Binder design notes: a two-helix minibinder against a DUF4402 domain-containing protein

The target is a DUF4402 domain-containing protein from a Bacteroidales bacterium, and the sequence shown may be only one domain of it. The binder is a 69-residue minibinder that meets it with two helices. Each mutant below is compared with the current lead, meaning the best design so far. Every structure and every change in binding here is computed, not measured.

Target sequence: MKKILAFSIVLLAFTAGAFAQNTDTEQTIATATIVGPLTLTKVSDMDFGTIAVSGTAGTVQLGTDNSRTPAGGVSLVPPAAGTAASFTVAGQANETFAIELPVDGTVVLTGAGPDMPVNGFVHSITTAPQLDGTGAAAFTVGATLSVAASQASGVYTSANFPVTVSYN
Starting binder sequence: QSEQQRQIKKEQRKVLRNTQKQQRIQMQQMRQELAHASKRRQARIRQLMRKQRKAHRKTTRKLRAEIAQ

A model of the two together, with the target as the first chain:
């Protein structure tokens, strides 16, 4: 009972009410909350798939649902879907957490031609990220690839970039 | 001028619109995280949001300049 301390204070006041005091005493409590470790596991890397280019620059938006949306001078070589990066989280049941993604301007794909920026990082959780009753969560990460006019053919790859989870 | 130039400019405008939509989603997600963050984490989130807005303005300026050519 949270009010036991208030009740105890009233009992002490009965003893103190007789005369002026050189000493005064209050009661308090201390609490601590221990949570389990927060673990992030990568299930799959981000893959924008195969993209055909033209003399005009364009973008490919990779959704958190693996959809690809071309714009400008690019088109998609089937299959239509790409792969959003995917992750599982394990930790203290029902605790909320934060997802930190790269800020725009920090990730590129490198290969034979000019670096291709990867911007517009977003994740799939539409409400506050929260571990379920078993201490589990999952999410995906999408982004937008910028492709230069006449981008040289070949495979382009990023360096490692961080995705970070933390308790609030 | 030509139909091809008109189509290229139309596609460049799609790039701009799609980019700005994604920028809004990014800021919405960061605002949502800010709302749930502890006081300590709020300062870091606000810093990241400032960096993100700066990057957004740079990208939007570049895309608008390309359309204006």
């Amino acid at each position: 009972m949270k009010k036991i301390l208030a009740f105890s204070i009233v009992l002490l006041a009965f003893t103190a009410g007789a005369f002026a005091q050189n000493t005064d005493t209050e009661q308090t409590i201390a609490t601590a909350t221990i949570v389990g470790p927060l673990t992030l596991t990568k299930v799959s890397d981000m893959d924008f798939g195969t993209i055909a280019v033209s003399g005009t620059a364009g973008t490919v938006q990779l959704g958190t649902d693996n959809s690809r949306t071309p714009a400008g001078g690019v088109s998609l070589v089937p299959p239509a879907a790409g792969t959003a990066a995917s992750f599982t989280v394990a930790g203290q049941a029902n605790e909320t957490f934060a997802i930190e993604l790269p800020v725009d301007g920090t990730v590129v794909l490198t290969g034979a031609g000019p670096d291709m920026p990867v911007n517009g990082f977003v994740h799939s959780i539409t409400t506050a990220p929260q571990l379920d009753g078993t201490g589990a969560a999952a999410f995906t990460v999408g982004a937008t690839l910028s492709v230069a006019a006449s981008q040289a053919s070949g495979v382009y790859t990023s360096a490692n970039f961080p995705v970070t989870v933390s308790y609030n | 001028q030509s139909e091809q130039q008109r189509q290229i400019k139309k596609e460049q405008r799609k790039v701009l619109r799609n980019t700005q939509k994604q920028q809004r989603i990014q800021m919405q997600q960061m605002r949502q995280e800010l709302a749930h963050a502890s006081k300590r984490r709020q300062a870091r989130i606000r810093q990241l949001m400032r960096k993100q807005r700066k990057a957004h303005r740079k990208t939007t300026r570049k895309l608008r300049a390309e359309i204006a050519q």

The site combines strand edges with loops. Much of it is small or weakly polar, including Ala71, Ala98, Thr127 and Ala128 of the target. Two acidic residues, Glu100 and Asp104, sit near a loop running from Gly120 to His123. Helix 1 of the binder crosses the alanine-rich surface and that loop, while helix 2 lies along the acidic side. The starting design is the first lead.

The first mutant is Gln32Phe + Arg44Lys. Gln32, on helix 1, rests against the target's Thr127, and Arg44, on helix 2, forms a salt bridge with the target's Glu100. Where both substitutions are made, this binder's predicted affinity climbs, and the mutant becomes the current lead. Phe32 still sits on Thr127 and Lys44 keeps the salt bridge, while the binder's Lys14 newly reaches Ala71. The likely reason is that both sites keep suitable chemistry, but the pair cannot be split.

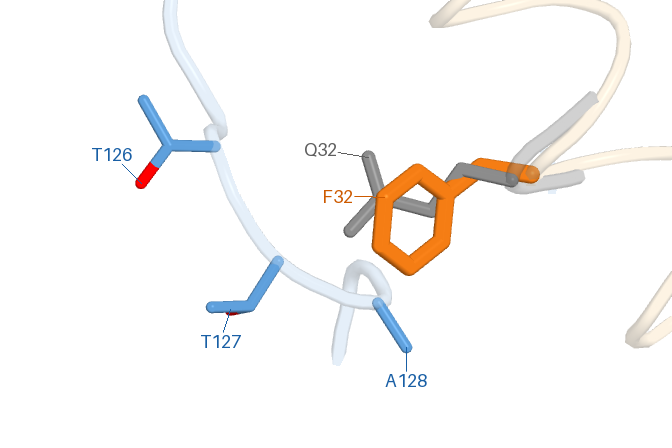
Gln32Phe near Thr126, Thr127 and Ala128 of the target, with the old side chain in gray, the new one in orange and the target's residues in blue. These views use one predicted model apiece and draw its polar contacts as dashes; the description keeps to bonds found in a majority of the models.

Next comes Leu48Lys on helix 2. Leu48 lies against Glu100 and Val103 of the target. Leu48Lys improves predicted binding, and this mutant takes over as the current lead. Lys48 forms a salt bridge with Glu100, hydrogen-bonds to the backbone of Leu101 and keeps its contact with Val103. A positive side chain probably suits the acidic Glu100 better than a greasy one does.

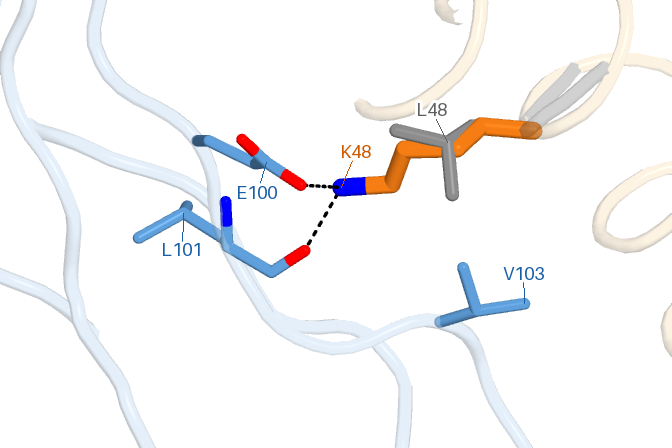
Leu48Lys beside Glu100, Leu101 and Val103 of the target.

Gln22Ile + Gln52His changes one residue on each helix. Gln22 hydrogen-bonds to Gln61 and to the backbone of Gly120, and touches Val122. Gln52 hydrogen-bonds to Asp104, both side chain and backbone, and lies against Val103. The mutant is predicted to be a large regression from the current lead, which stays in place. The model gives no trustworthy placement for the complex, so there are no new contacts to read. Isoleucine cannot replace the hydrogen bonds of Gln22, which may contribute, but the histidine is a second suspect.

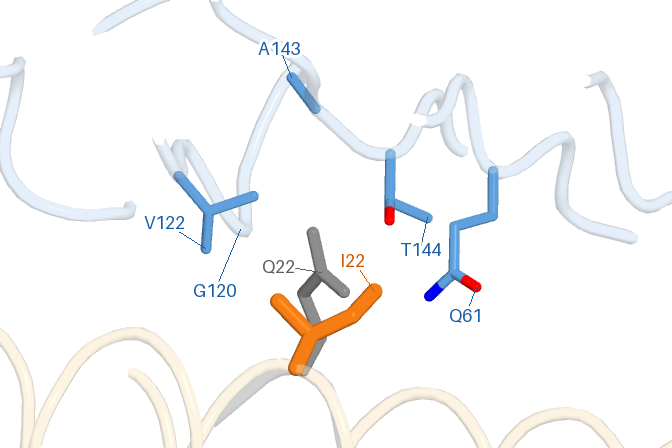
Gln22Ile laid onto the earlier design's pose, near Gln61, Gly120, Val122, Ala143 and Thr144 of the target.

Gln29Leu is a single substitution in the middle of helix 1. Gln29 packs against Val122 and His123 and hydrogen-bonds to the backbone of His123. Here Gln29Leu lowers predicted binding sharply, and the current lead is kept. Again the complex has no reliable predicted pose. Leucine is similar in size but cannot form the hydrogen bond, so the loss of polarity is the likely problem.

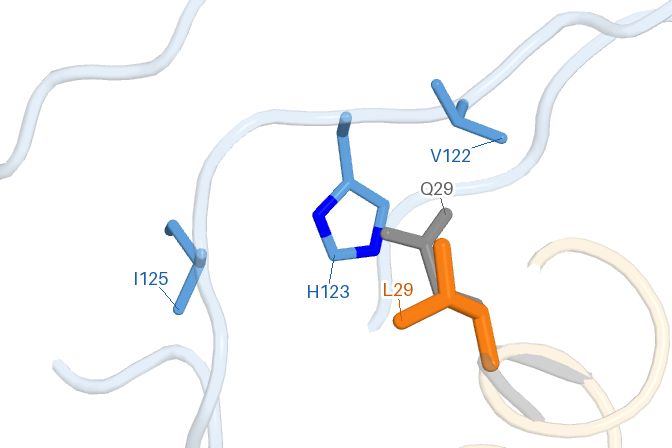
Gln29Leu laid onto the earlier design's pose, near Val122, His123 and Ile125 of the target.

Glu33Lys + His36Glu swaps charges further along helix 1. Glu33 sits on Ala98, while His36 only grazes Ala128 and Asn168. The pair is expected to lower affinity for the target by a wide margin, so the lead does not change. Lys33 keeps Ala98 and gains a hydrogen bond to the backbone of Ile99, and Glu36 has only slight contact with Thr96 and Asn168. Elsewhere, Arg41 gains a bond to the backbone of Tyr167 and Gln52 loses one to Asp104. These small shifts do not explain so large a drop.

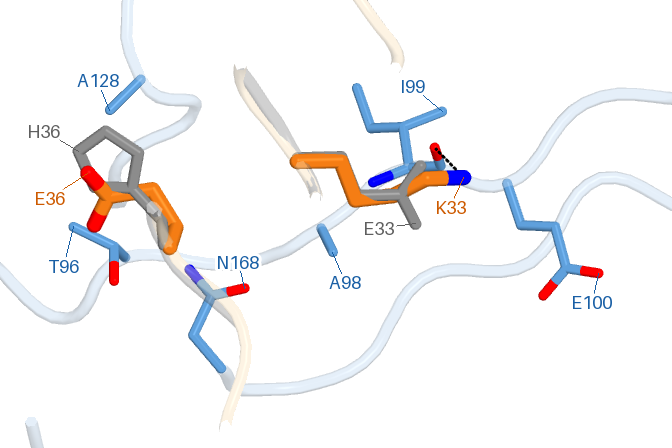
Glu33Lys and His36Glu among Thr96, Ala98, Ile99, Glu100, Ala128 and Asn168 of the target.

Gln22Asn returns to the residue that bonds to Gln61 and the Gly120 backbone. Where this substitution is made, predicted affinity is preserved, though the current lead remains the reference. Asn22 keeps only its packing on Gly120. The lost hydrogen bonds therefore seem to matter less than their number suggests, at least while the side chain stays polar and neutral.

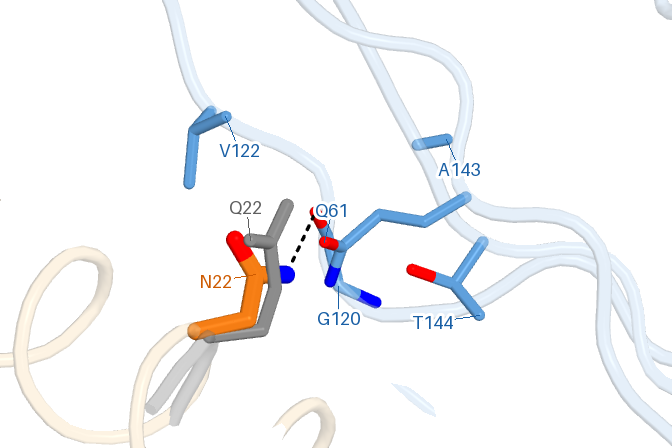
Gln22Asn near Gln61, Gly120, Val122, Ala143 and Thr144 of the target.

Glu11Met + Asn18Tyr alters the first half of helix 1. Glu11 hydrogen-bonds to the backbone of Gly72 and packs against it, and Asn18 lightly contacts Gln61, Thr69 and Ala71. Together these substitutions weaken predicted binding badly, and the lead stands. Met11 still touches Gly72 without the hydrogen bond, Tyr18 settles onto Thr69 and Ala71, and Arg41 gains a bond to Ser166. Losing the polar contact at Gly72 may hurt, but the tyrosine could equally be at fault.

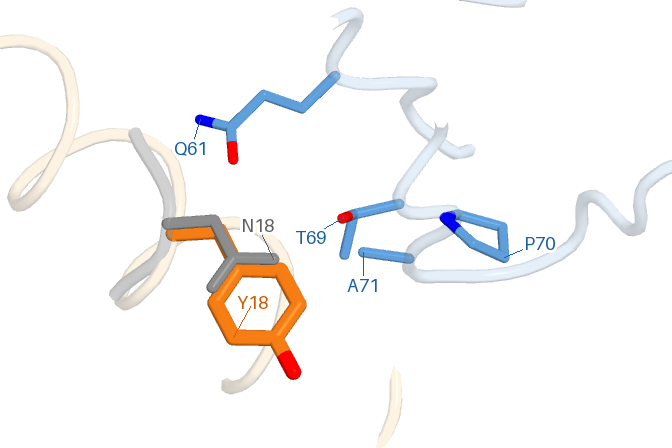
Asn18Tyr near Gln61, Thr69, Pro70 and Ala71 of the target.

Gln22Asp tries an acid where the lead's glutamine holds Gln61 and the Gly120 backbone. The mutant is predicted to be a large step down from the current lead, which is retained. Asp22 bonds to Gln61 and Thr144 but loses Gly120 and Val122. Asparagine has nearly the same size and holds level here, so the negative charge is the likely culprit.

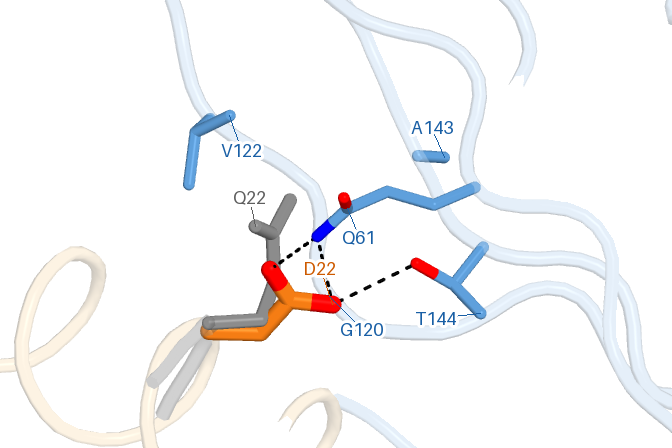
Gln22Asp near Gln61, Gly120, Val122, Ala143 and Thr144 of the target.

Val15Trp + Glu33Thr pairs a much larger side chain with a smaller one, both on helix 1. Val15 rests on Ala71, and Glu33 on Ala98. Here the pair lowers predicted binding, and the lead is unchanged. Trp15 spreads over Ala57, Gly58, Thr59 and Ala71, whereas Thr33 scarcely reaches Ala98 and Ile99. More contact at one site does not rescue the pair, and the weaker hold at Ala98 may be part of the reason.

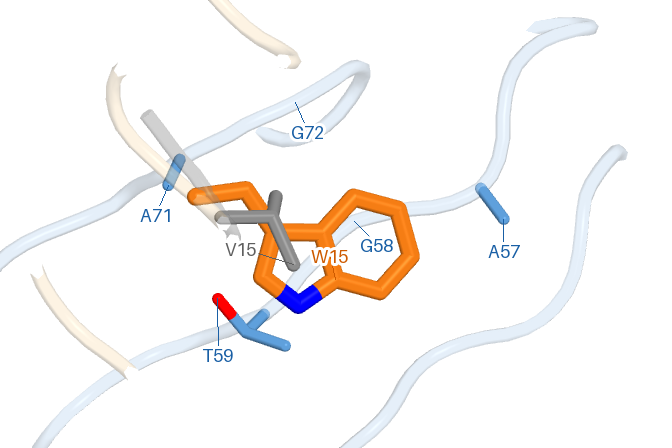
Val15Trp over Ala57, Gly58, Thr59, Ala71 and Gly72 of the target.

Glu33Met + Lys44Arg touches both helices. In the lead, Glu33 sits on Ala98 and Lys44 has no lasting contact with the target. The pair is expected to raise affinity for the target, and this mutant becomes the current lead. Met33 covers Ala98 and Glu100, and Arg44 forms a salt bridge with Glu100. An uncharged, greasy side chain at 33 and a positive one at 44 both fit the surface, though their shares of the gain cannot be separated.

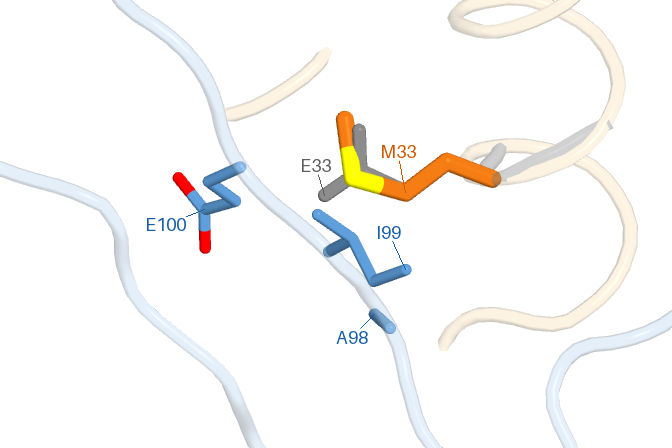
Glu33Met near Ala98, Ile99 and Glu100 of the target.

His36Glu + Ser38Gly works at the end of helix 1 and in the loop after it. Both His36 and Ser38 make only marginal contact with Asn168. Where these substitutions are made, predicted affinity slips, and the lead holds. Glu36 is as peripheral as the histidine was, and Gly38 has no steady contact. So little changes at the interface that the contacts do not account for the loss.

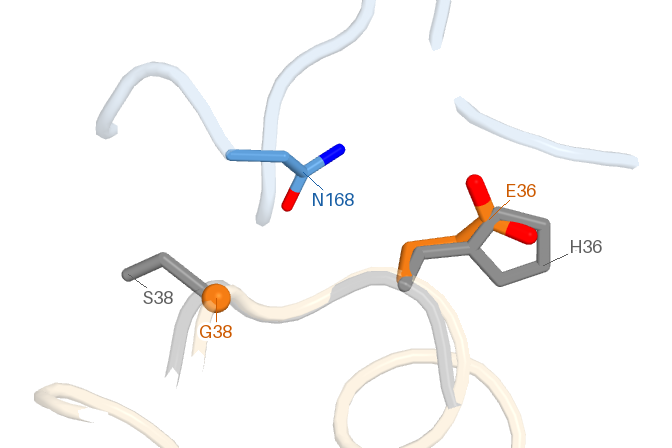
His36Glu and Ser38Gly near Asn168 of the target.

Ile8Val + Gln29Asp combines a slight trim near the start of helix 1 with an acid in its middle. Ile8 brushes Thr56, and Gln29 packs on Val122 and His123 while bonding to the His123 backbone. The pair weakens predicted binding severely, and the lead is kept. Val8 touches Thr56 as lightly as before. Asp29 bonds to His123 itself but loses Val122 and the backbone bond, which makes it the likelier cause, though not a proven one.

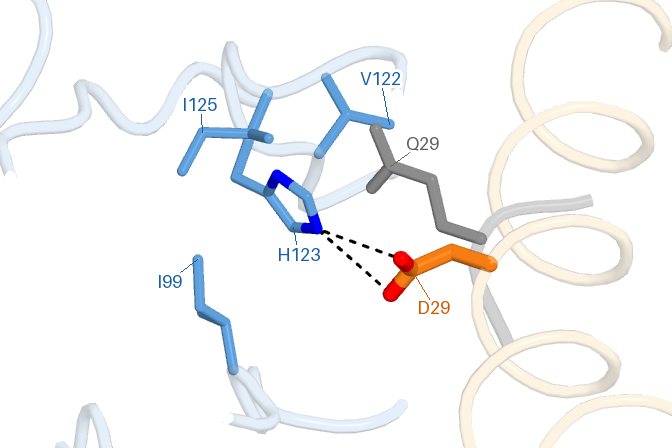
Gln29Asp near Ile99, Val122, His123 and Ile125 of the target.

Val15Met enlarges the side chain that rests on Ala71. The mutant is predicted to bring no real change from the current lead, which remains the base. Met15 reaches Gly58, Thr59, Ala71 and Gly72. The extra contact earns nothing visible, perhaps because this shallow patch offers little to grip.

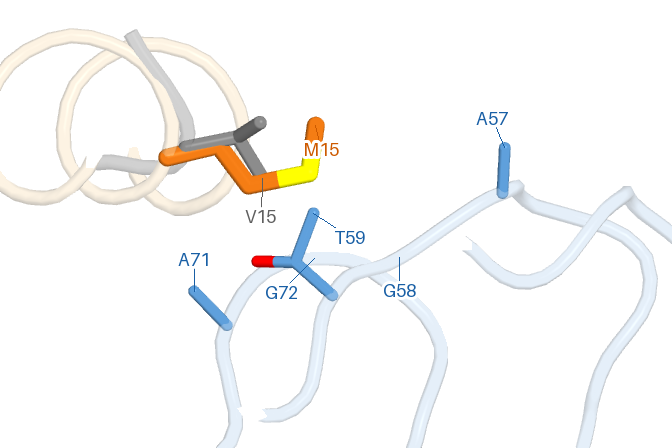
Val15Met near Ala57, Gly58, Thr59, Ala71 and Gly72 of the target.

Arg41Phe replaces a helix 2 residue that forms a salt bridge with Glu100. Here Arg41Phe lowers predicted binding, and the lead is untouched. Phe41 finds no steady partner on the target. Phenylalanine carries no charge to pair with Glu100, which is the probable reason.

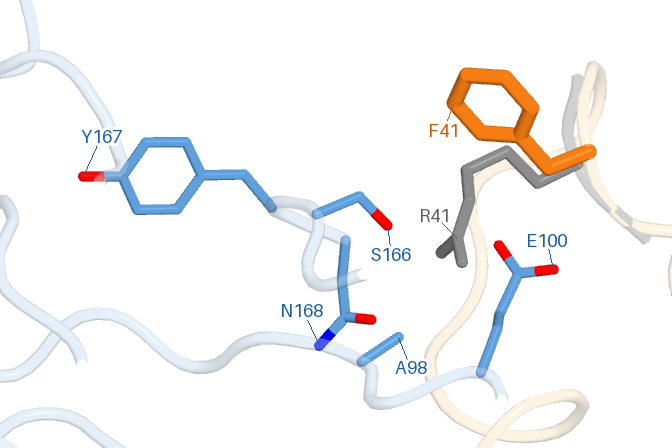
Arg41Phe near Ala98, Glu100, Ser166, Tyr167 and Asn168 of the target.

Gln29Asn + Arg44Ser shortens a side chain on each helix. Gln29 holds Val122 and His123, including the latter's backbone, and Arg44 pairs with Glu100. The two together are expected to lower affinity for the target greatly, so the lead stays. Asn29 barely reaches Val122 and His123, and Ser44 has no lasting contact. Both sites lose their hold, and either loss could drive the result.

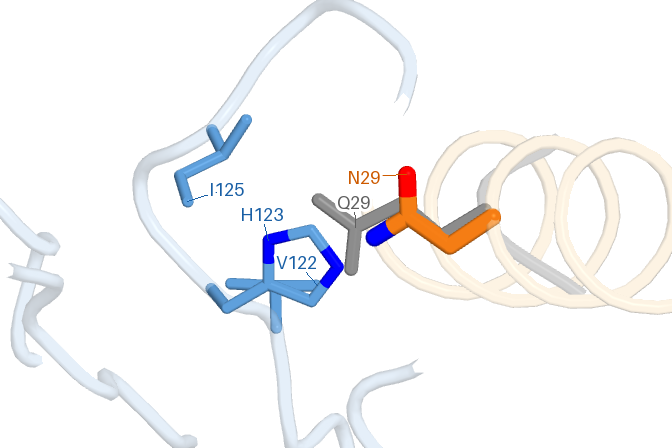
Gln29Asn near Val122, His123 and Ile125 of the target.

Gln26Tyr + Lys48Ala removes two polar anchors. Gln26 bonds to Asp104 and the Phe121 backbone and packs on Gly120. Lys48 pairs with Glu100, bonds to the Leu101 backbone and touches Val103. Where both are replaced, predicted affinity falls steeply, and the lead remains. The complex cannot be placed with confidence. Alanine cannot pair with Glu100, which may contribute, but the tyrosine's effect is not isolated.

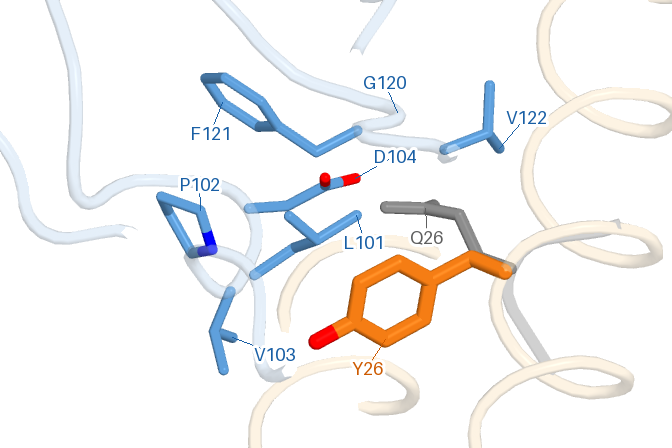
Gln26Tyr near Leu101, Pro102, Val103, Asp104, Gly120, Phe121 and Val122 of the target.

Phe32Val + Gln52Lys changes a residue on each helix. Phe32 lies on Thr127 and Ala128, and Gln52 bonds to Asp104 and its backbone while packing on Val103. The pair weakens predicted binding, and the lead is not replaced. Val32 keeps only Ala128, and Lys52 just skims Asp104. His36 gains Ala128, but Met33, Lys48 and Ala55 lose packing on Ala98, Val103 and Asp104 respectively. The general loosening fits the result without singling out one substitution.

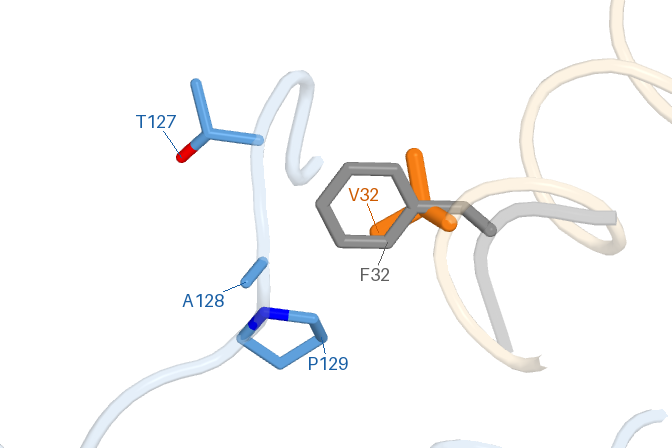
Phe32Val near Thr127, Ala128 and Pro129 of the target.

Gln26Asn + Gln29Phe alters two neighboring contacts on helix 1. Gln26 bonds to Asp104 and the Phe121 backbone, and Gln29 to the His123 backbone. The mutant is predicted to fall far below the current lead, which is kept. No dependable pose emerges. Phenylalanine's side chain cannot hydrogen-bond as glutamine's does, a plausible part of the loss, but the shorter Asn26 may also matter.

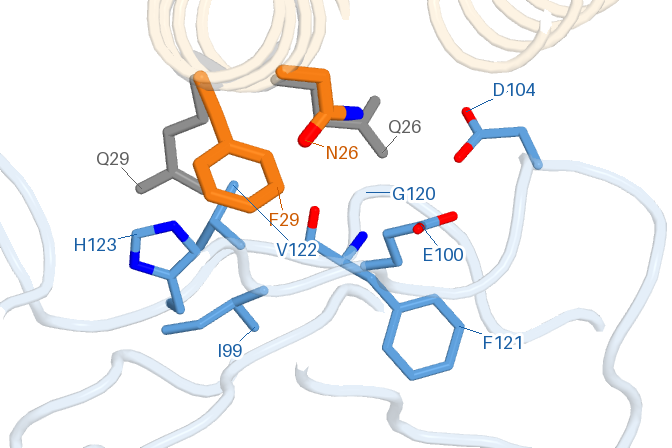
Gln26Asn and Gln29Phe laid onto the earlier design's pose, near Ile99, Glu100, Asp104, Gly120, Phe121, Val122 and His123 of the target.

Phe32Gln puts glutamine back where phenylalanine lies on Thr127 and Ala128. Here the substitution keeps predicted binding steady, and the lead stays as it is. Gln32 rests on Thr127 alone, while His36 picks up Ala128. That compensation may be why the aromatic ring is not missed.

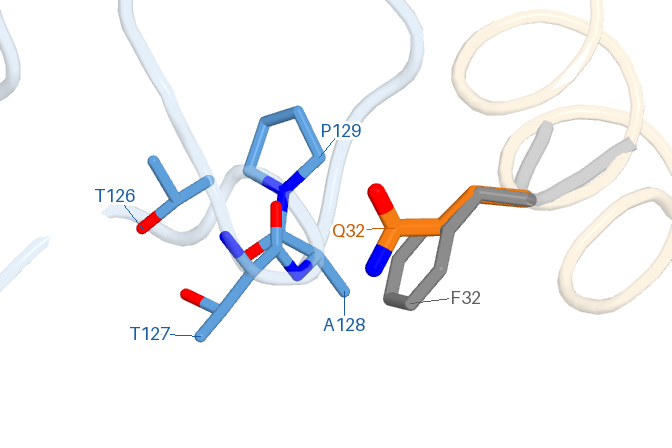
Phe32Gln near Thr126, Thr127, Ala128 and Pro129 of the target.

The best design overall is therefore the Glu33Met + Lys44Arg mutant. It differs from the start by Gln32Phe, Glu33Met and Leu48Lys, with Arg44 back to its original identity, and its predicted binding is far better than the starting design's.

Final binder sequence: QSEQQRQIKKEQRKVLRNTQKQQRIQMQQMRFMLAHASKRRQARIRQKMRKQRKAHRKTTRKLRAEIAQ

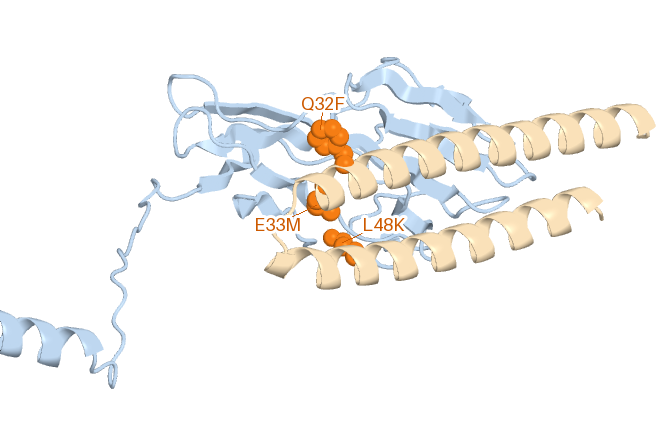
The whole final complex, with the target in pale blue, the binder in pale orange and the side chains that differ from the start as orange spheres.

What the predictions favor, above all, is positive charge on helix 2 facing the target's Glu100. Lysine at 48 helps on its own, and losing arginine at 41 hurts on its own. Position 44 also suits a positive side chain, although it was only changed alongside other residues.

On helix 1, the loop from Gly120 to His123 favors neutral, polar side chains. Position 29 looks the strictest: leucine alone is very costly, and asparagine, aspartate and phenylalanine all appear in heavily losing pairs, so glutamine is the safe choice. Position 22 accepts glutamine or asparagine but not aspartate. Glutamines 26 and 52, which both bond to Asp104, are best kept, though their replacements were never tested alone. The same caution applies to Glu11 at Gly72.

Over the alanine-rich surface, methionine at 33 belongs to a winning pair, while lysine and threonine there belong to losing ones. Position 32 takes phenylalanine or glutamine equally well in the final setting, and position 15 takes valine or methionine. Added bulk is no gain in itself. The things to avoid are an acid at 22, uncharged replacements for the basic residues facing Glu100, and greasy ones for Gln29. Glutamate at 36 is also a poor bet, since both pairs containing it lose, for reasons the contacts leave open.